# Fitting a minibinder to an HNS binding protein

An arginine projects from a helix of the target, an HNS binding protein from unclassified Studiervirinae, into a cluster of glutamates on a 92-residue minibinder. All structures and binding outcomes here are computational predictions, and none has been measured.

Target sequence: MTEQQELTLALDTLNLEAHTMTHQFKVEFTFTCVSSAEEIAELIGHIHEVVTEPADSGRFTVEQRIFCKLALQAGEKEGIEGVVREALRFNIRKGMPEALKGEIPDCWKHSPFKVVAL

Starting binder: NILFSFEMETEEGTEVMLYVYEEDGETLYYISVKYYEDDEDGDGKLKEVTLSAIAKNAKEFLEIIKELKNSKIDKKVVDKLIKIAEKLVAEQ

Predicted complex (target, then binder):
């Protein structure tokens, strides 16, 4: 029996032992965000628009209104830096799952993105 | 104005967002839970499920949270949410 024939037989044996398996992995990485003054001004304008819009207008979701309130709350303690940080954290947390759609197999389950400011 | 916030993400893919906030002179209680469950087709694909609700008081909110026991959400997550809701009732 050749070395190649022995490898083929071993692979066939492994295939006969195949069953449903679950493996879990943790992935961590760091983003660096550089925001221009113009981008920050647009963000502030959007937050103002969301929080001044009547809640019953239906223009913005409950979640959008909550996250803008959270950003402003951070701003009360930390100024503009807190507002931008919380807005970016929310945008990354919500945007990363959307960016993965179509890029990984549908059977790959991922946790929600845990976004922590350094 | 946000009066209370709790966010939780599990490695199993459960996302919890719980907020108590003021809006239009009212105090509102928001819960959102996203989780995955197996597709009934058995093809190994996962289906994302989202459960969300708003309540106008802490007692009503606790009852909504207790109904999560009937879902496929991890019992440890549900138990933690119930404890939080019970504290909110006590502080109301």
């Amino acid at each position: 029996m050749t070395e190649q024939q022995e490898l083929t037989l071993a692979l066939d044996t492994l295939n006969l032992e195949a069953h449903t398996m679950t493996h879990q992995f943790k992935v961590e990485f760091t983003f660096t965000c550089v925001s221009s003054a113009e981008e920050i001004a647009e963000l502030i304008g959007h937050i103002h628009e969301v929080v001044t819009e009547p809640a019953d207008s239906g223009r913005f979701t409950v979640e959008q209104r909550i996250f803008c309130k959270l950003a402003l709350q951070a701003g009360e303690k930390e100024g503009i830096e807190g507002v931008v940080r919380e807005a970016l954290r929310f945008n990354i947390r919500k945007g990363m799952p959307e960016a993965l759609k179509g890029e990984i197999p549908d059977c790959w389950k991922h946790s929600p993105f845990k976004v922590v400011a350094l | 104005n946000i009066l209370f916030s709790f966010e939780m993400e599990t490695e199993e893919g459960t996302e919890v967002m719980l907020y108590v906030y003021e809006e239009d002179g009212e105090t509102l209680y928001y819960i959102s839970v996203k989780y995955y469950e197996d597709d009934e087709d058995g093809d190994g694909k996962l289906k994302e499920v989202t459960l969300s609700a708003i309540a106008k008081n802490a007692k009503e909110f606790l009852e909504i949270i207790k109904e999560l026991k009937n879902s496929k959400i991890d019992k440890k997550v549900v138990d933690k949410l119930i404890k939080i809701a019970e504290k909110l009732v006590a502080e109301q």

That arginine is Arg93, and it pairs with the binder's Glu7, Glu9 and Glu15. To one side, the binder's strands cover a target helix bearing Val62, Ile66 and Leu70. To the other, they meet a target loop running from Asp106 to Lys114. Each candidate is made from the best design so far, the baseline, and compared with it.

## 1. E23F/K45Y

E23F/K45Y ranks far worse than the starting design. In the baseline, binder Glu23 lies against target Ala55 and forms a salt bridge with Arg65, while binder Lys45 touches target Asp106. Both edits put an aromatic ring where a complementary charge was. The candidate has no reliable docking, so its new contacts are unknown.

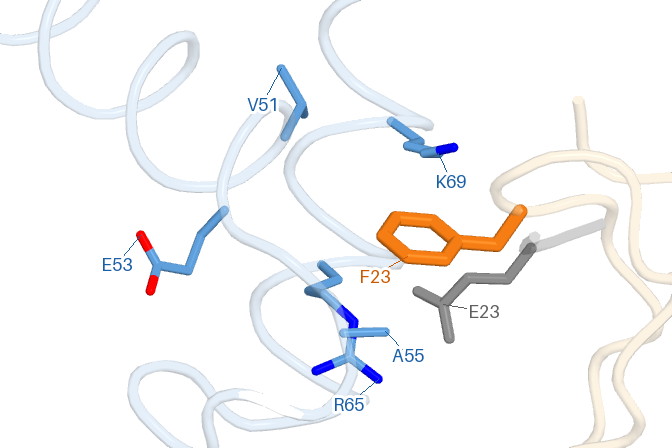
E23F beside target Ala55, Arg65 and Lys69, with the old side chain gray, the new one orange and target residues blue. Throughout, dashed lines are the polar contacts of just the one model drawn; the description keeps to bonds found in a majority of the models.

## 2. E9M/E23Q

With E9M/E23Q, the design ranks worse. Binder Glu9 and Glu23 pair with target Arg93 and Arg65, respectively, and neither methionine nor glutamine can form a salt bridge. Lost charge is a plausible cause, though the modelled complex is too uncertain to confirm it.

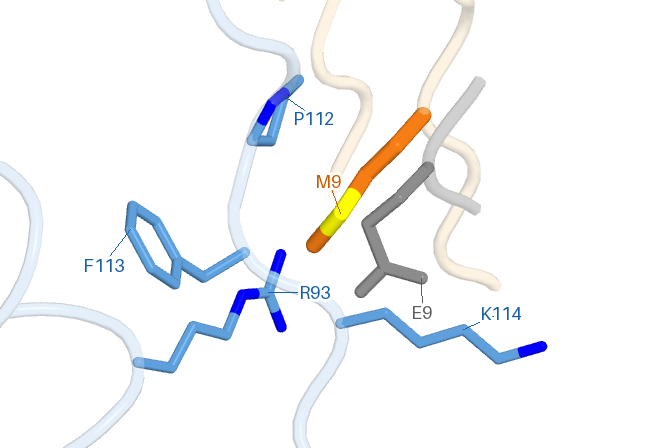
E9M near target Arg93, Pro112 and Lys114.

## 3. Y36W/L46F

Y36W/L46F ranks far better and becomes the baseline. Previously, binder Tyr36 and Leu46, on the third and fourth strands, both rested on target Lys109. Each replacement keeps that contact. Trp36 also reaches target His110 and hydrogen bonds to its backbone, while Phe46 spreads over target Cys107 and Trp108 and makes a main-chain hydrogen bond with Asp106. The larger side chains seem to seat this loop more fully, although their contributions cannot be separated.

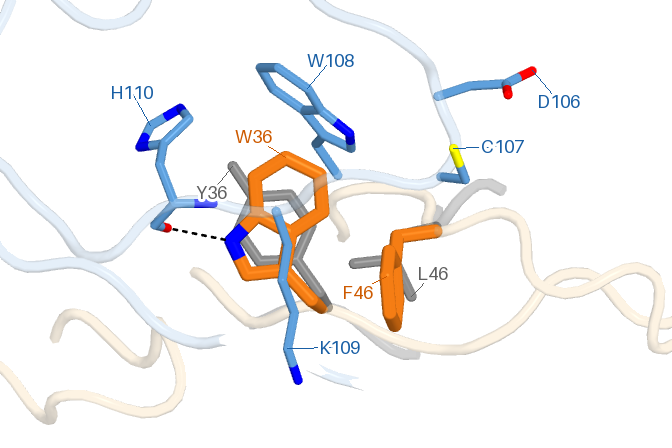
Y36W and L46F along the target loop from Asp106 to His110.

## 4. I2L/F46L

The I2L/F46L candidate ranks far worse. Baseline Ile2 sits against target Lys69 and Leu70, its backbone bonded to Gln73, and leucine branches at a different carbon. F46L removes the ring that covers target Cys107 and Trp108. Either change of shape could matter, but no trustworthy pose emerges to show which.

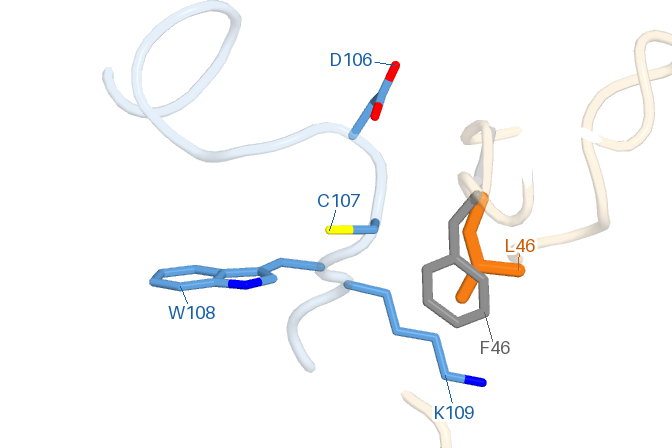
F46L, laid onto the earlier design's pose, beside target Asp106 to Lys109.

## 5. E15W

On its own, E15W ranks worse. Glu15, on the binder's second strand, touches target Pro112 and forms a salt bridge with Arg93. Tryptophan lies against both residues but gives up the charge pair, which suggests that bulk is a poor substitute for an acid here.

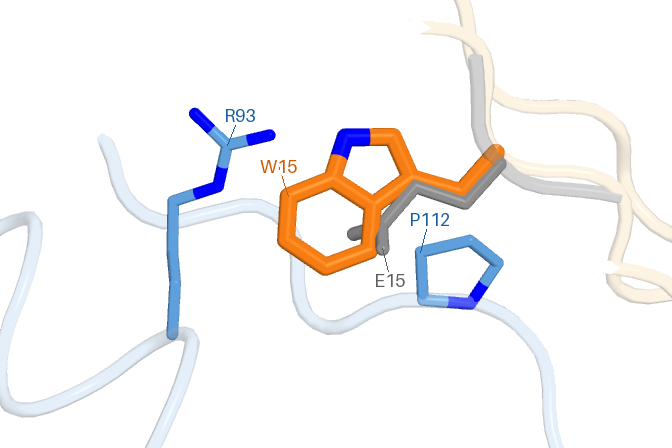
E15W with target Arg93 and Pro112.

## 6. I2K/G13N

Together, I2K/G13N rank far worse. Lysine replaces the binder's hydrophobic contact with target Lys69 and Leu70, possibly repelling the former. Binder Gly13 only grazes target His110 to Pro112, but glycine can allow backbone shapes that other residues resist. Both ideas remain conjecture, since the candidate cannot be placed with confidence.

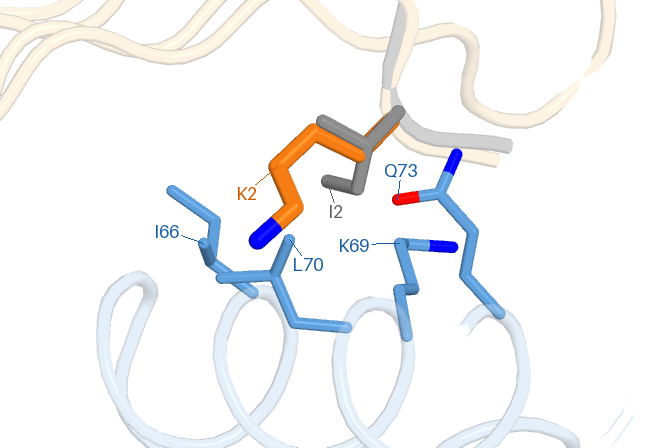
I2K, superposed on the earlier design's pose, near target Lys69, Leu70 and Gln73.

## 7. E11Y/E15V

E11Y/E15V ranks far worse than the baseline. In a binder loop, Tyr11 settles against target Gln24, which Glu11 hardly reached. Binder Val15 keeps the contact with target Pro112 but loses the bridge to Arg93. That loss echoes E15W, although removing the other acid may also contribute.

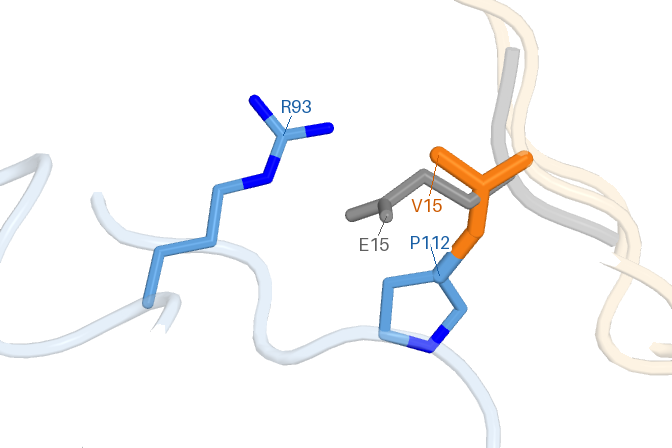
E15V next to target Arg93 and Pro112.

## 8. T10V/G44K

The design carrying T10V/G44K ranks far worse. Binder Thr10 merely brushes target Ser111 and Pro112, as binder Gly44 does target Cys107, and the candidate has no dependable pose. Such faint contacts do not explain the result.

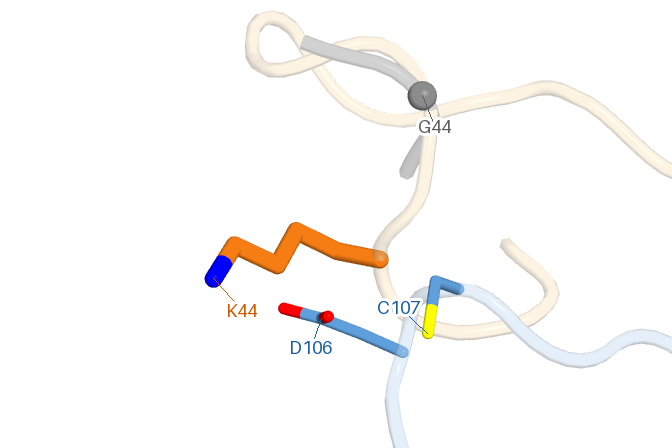
G44K, laid onto the earlier design's pose, beside target Asp106 and Cys107.

## 9. E12V

The single edit E12V ranks worse. This binder loop position scarcely meets target Lys109 with either side chain, so direct contacts offer no explanation. Weaker long-range attraction to a basic surface is one possibility.

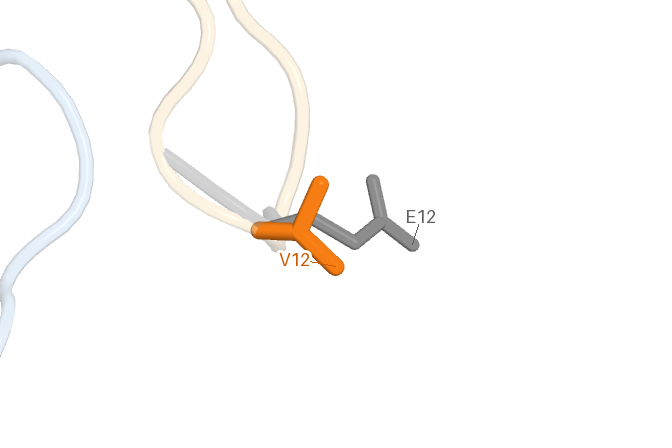
E12V, with no target residue close enough to be drawn.

## 10. F46E/I65V

F46E/I65V ranks far worse. Binder Glu46 gains a salt bridge with target Lys109 but gives up the contacts with Asp106, Cys107 and Trp108, and binder Trp36 no longer rests on target His110. Position 65, in a binder helix, makes no lasting target contact before or after, so any effect there is presumably through the fold. This pair alone cannot assign the blame.

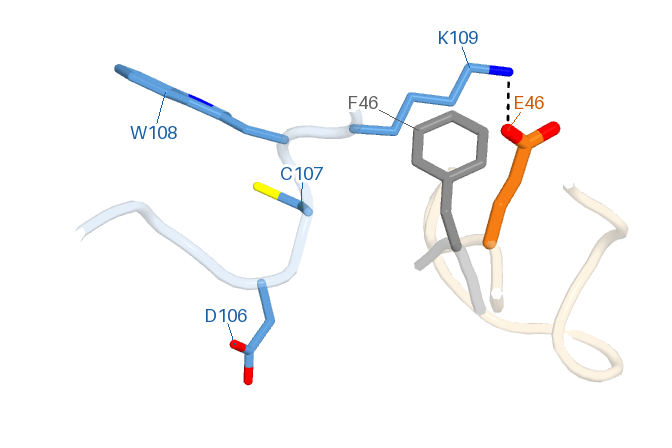
F46E against target Asp106, Cys107, Trp108 and Lys109.

## 11. E9D/M17D

With E9D/M17D, the design ranks better, and both edits are carried forward. Binder Asp9 retains its bridge to target Arg93 and its contact with Pro112, and now touches Lys114. Binder Met17 lay against target Glu63, Phe67 and Arg93, whereas Asp17 bridges to Arg93 and Lys94.

The surroundings adjust too. Binder Glu11 pairs with target Lys26, and the backbone of binder Val16 bonds to Arg93, while binder Glu15 releases that arginine. An unfavorable approach between binder Lys34 and target Lys94 disappears. The two aspartates appear to match this basic patch better overall.

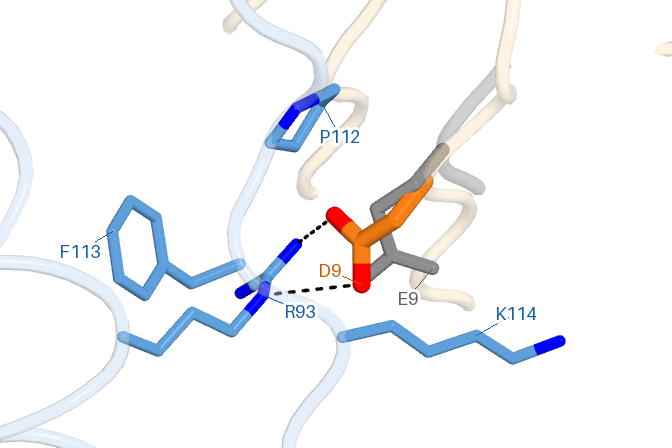
E9D among target Arg93, Pro112, Phe113 and Lys114.

## 12. E7A/Y30F

The E7A/Y30F candidate ranks worse. Alanine removes the salt bridges from binder Glu7 to target Arg89 and Arg93, and the new links made by binder Glu11 and Val16 go as well. Binder Phe30 still covers target Val62 and Ile66 and also touches Glu63. The lost acid looks the likelier cause, though neither edit is tested alone.

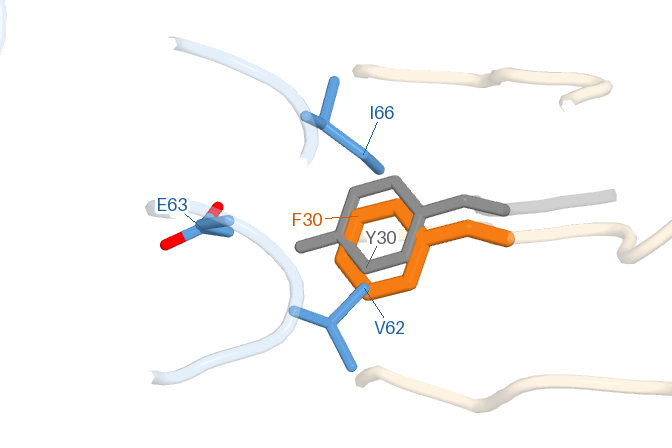
Y30F over target Val62, Glu63 and Ile66.

## 13. E12V/D17G

E12V/D17G ranks far worse. Binder position 12 stays at the fringe of target Lys109, but Gly17 loses the bridges to target Arg93 and Lys94. Binder Glu7 also lets go of Arg93, though Glu15 picks it up, and binder Lys34 again approaches target Lys94. E12V cost less by itself on an earlier baseline, so removing Asp17 probably adds to the damage.

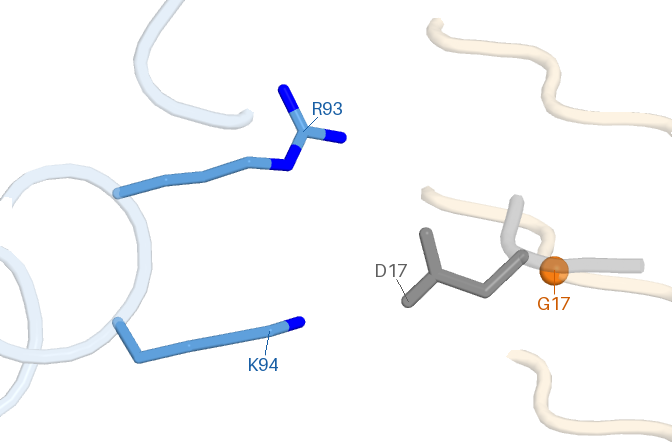
D17G facing target Arg93 and Lys94.

## 14. S52K

S52K ranks better and joins the baseline. Ser52, on the binder's fourth strand, has no persistent partner on the target, whereas the longer lysine forms a salt bridge with target Glu63. The gain most likely comes from engaging this acid at the edge of the hydrophobic helix face.

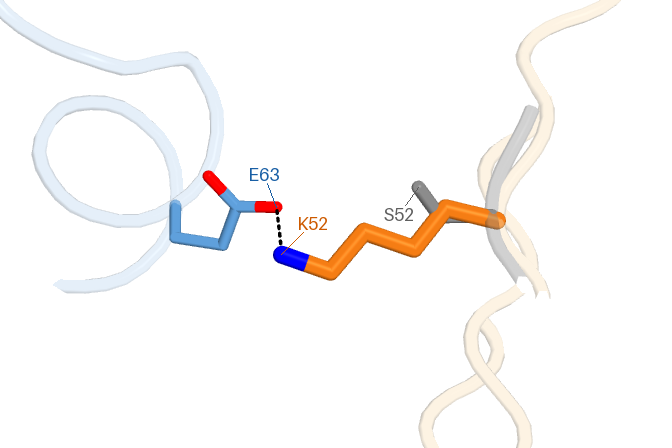
S52K and target Glu63.

## 15. E15K

Reversing a charge with E15K ranks worse. In this baseline, binder Glu15 pairs with target Lys94 and touches Pro112. Lysine keeps the proline contact and hydrogen bonds to the backbone of target Arg93, but it brings a positive charge close to that arginine. Binder Asp17 also loses its bridge to Lys94. The electrostatic cost apparently outweighs the new bond.

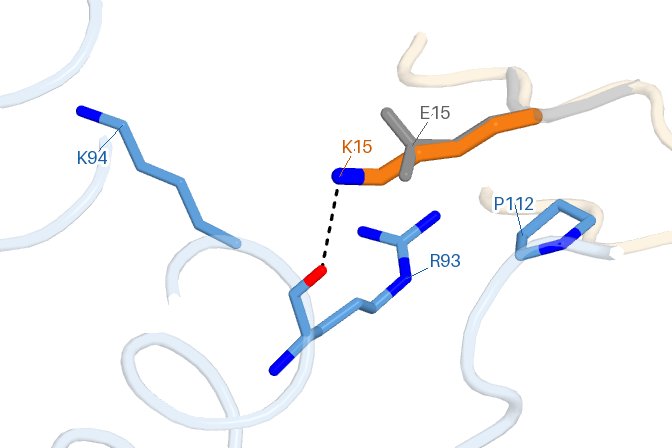
E15K near target Arg93, Lys94 and Pro112.

## 16. Y21R/K52A

The Y21R/K52A pair ranks far worse. Binder Tyr21 lies across target Ile66 and Lys69, while arginine abandons that packing and sits near the like-charged target Arg65. Binder Ala52 cannot keep the bridge to target Glu63, and binder Glu22 and Glu23 lose contacts too. Both edits plausibly loosen the modelled hold on this helix.

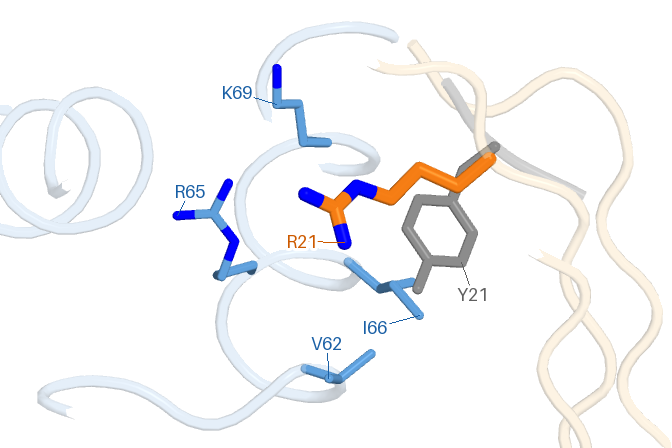
Y21R beside target Arg65, Ile66 and Lys69.

## 17. F46E

F46E alone ranks about the same, and the baseline keeps Phe46. Glutamate again trades contacts with target Asp106 to Trp108 for a bridge to Lys109. This time binder Trp36 holds on to target His110 and adds Trp108, and the backbone of binder Glu12 bonds to Lys109, which may compensate. The large drop with F46E/I65V could therefore reflect I65V, the combination, or the different baseline.

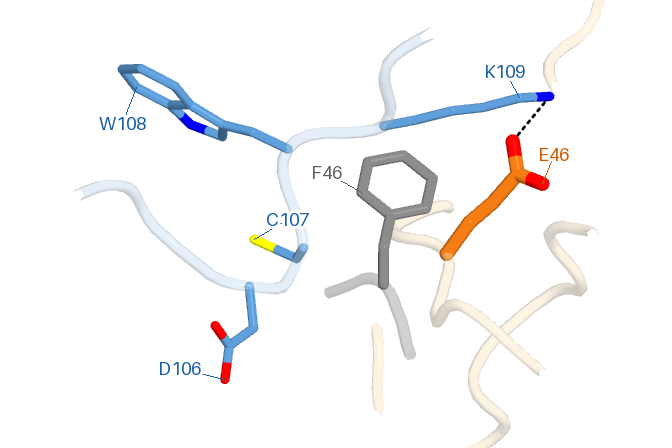
F46E alongside the target loop from Asp106 to Lys109.

## 18. E22K/G44P

E22K/G44P ranks roughly level with the baseline and is not adopted. Binder position 22 loses its backbone hydrogen bond to target Lys69, leaving only a glancing contact. Binder Pro44 skims target Asp106 and Cys107 just as glycine did. Neither that bond nor the glycine seems essential here.

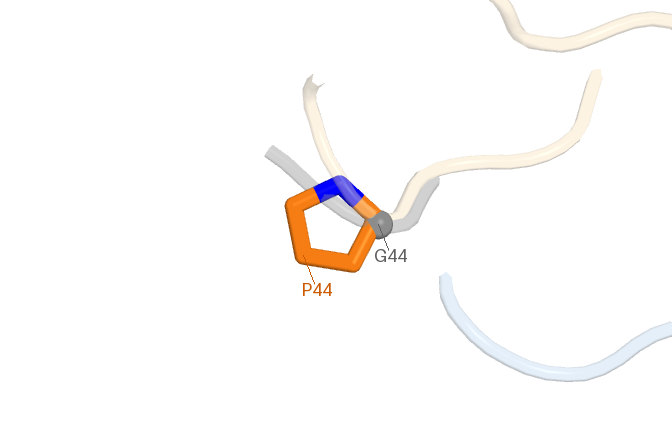
G44P, with no target residue near enough to be shown.

## What this target wants from a binder

The best design is candidate 14, which carries E9D/M17D/Y36W/L46F/S52K. It ranks far better than the start, and its interface is predicted with confidence.

Final binder: NILFSFEMDTEEGTEVDLYVYEEDGETLYYISVKYWEDDEDGDGKFKEVTLKAIAKNAKEFLEIIKELKNSKIDKKVVDKLIKIAEKLVAEQ

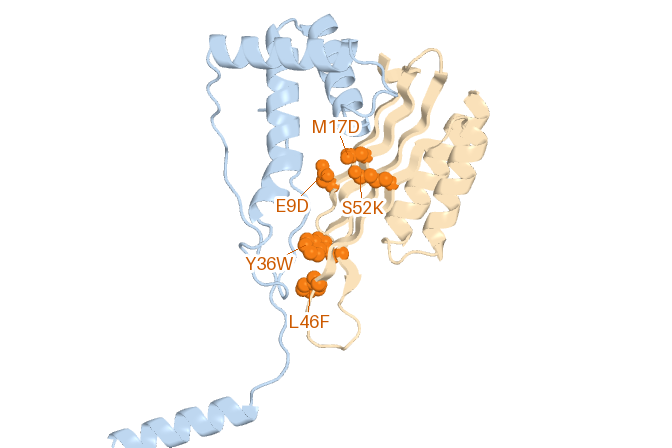
The whole final complex, with the target pale blue, the binder pale orange and side chains that differ from the start as orange spheres.

The predictions favor an acidic binder surface opposite target Arg89, Arg93 and Lys94, supplied by Glu7, Asp9, Glu15 and Asp17. Charge is best matched locally: binder Glu23 meets target Arg65 and Lys69, whereas target Glu63 favors a lysine at binder position 52, the one improvement traced to a single edit.

Over target Val62, Ile66 and Leu70, the favored design keeps hydrophobic and aromatic side chains, namely Ile2, Tyr19, Tyr21, Tyr30 and Ile54, though none is tested in isolation. At the target loop around Lys109, the predictions favor binder Trp36 together with Phe46, with glutamate a comparable option at 46 in the final background.

They disfavor replacing binder Glu15 with a bulky or positive residue, and even swapping the peripheral Glu12 for valine. Paired edits further suggest avoiding positive charges at binder positions 2 and 21, and any loss of the acids that face the target's arginines.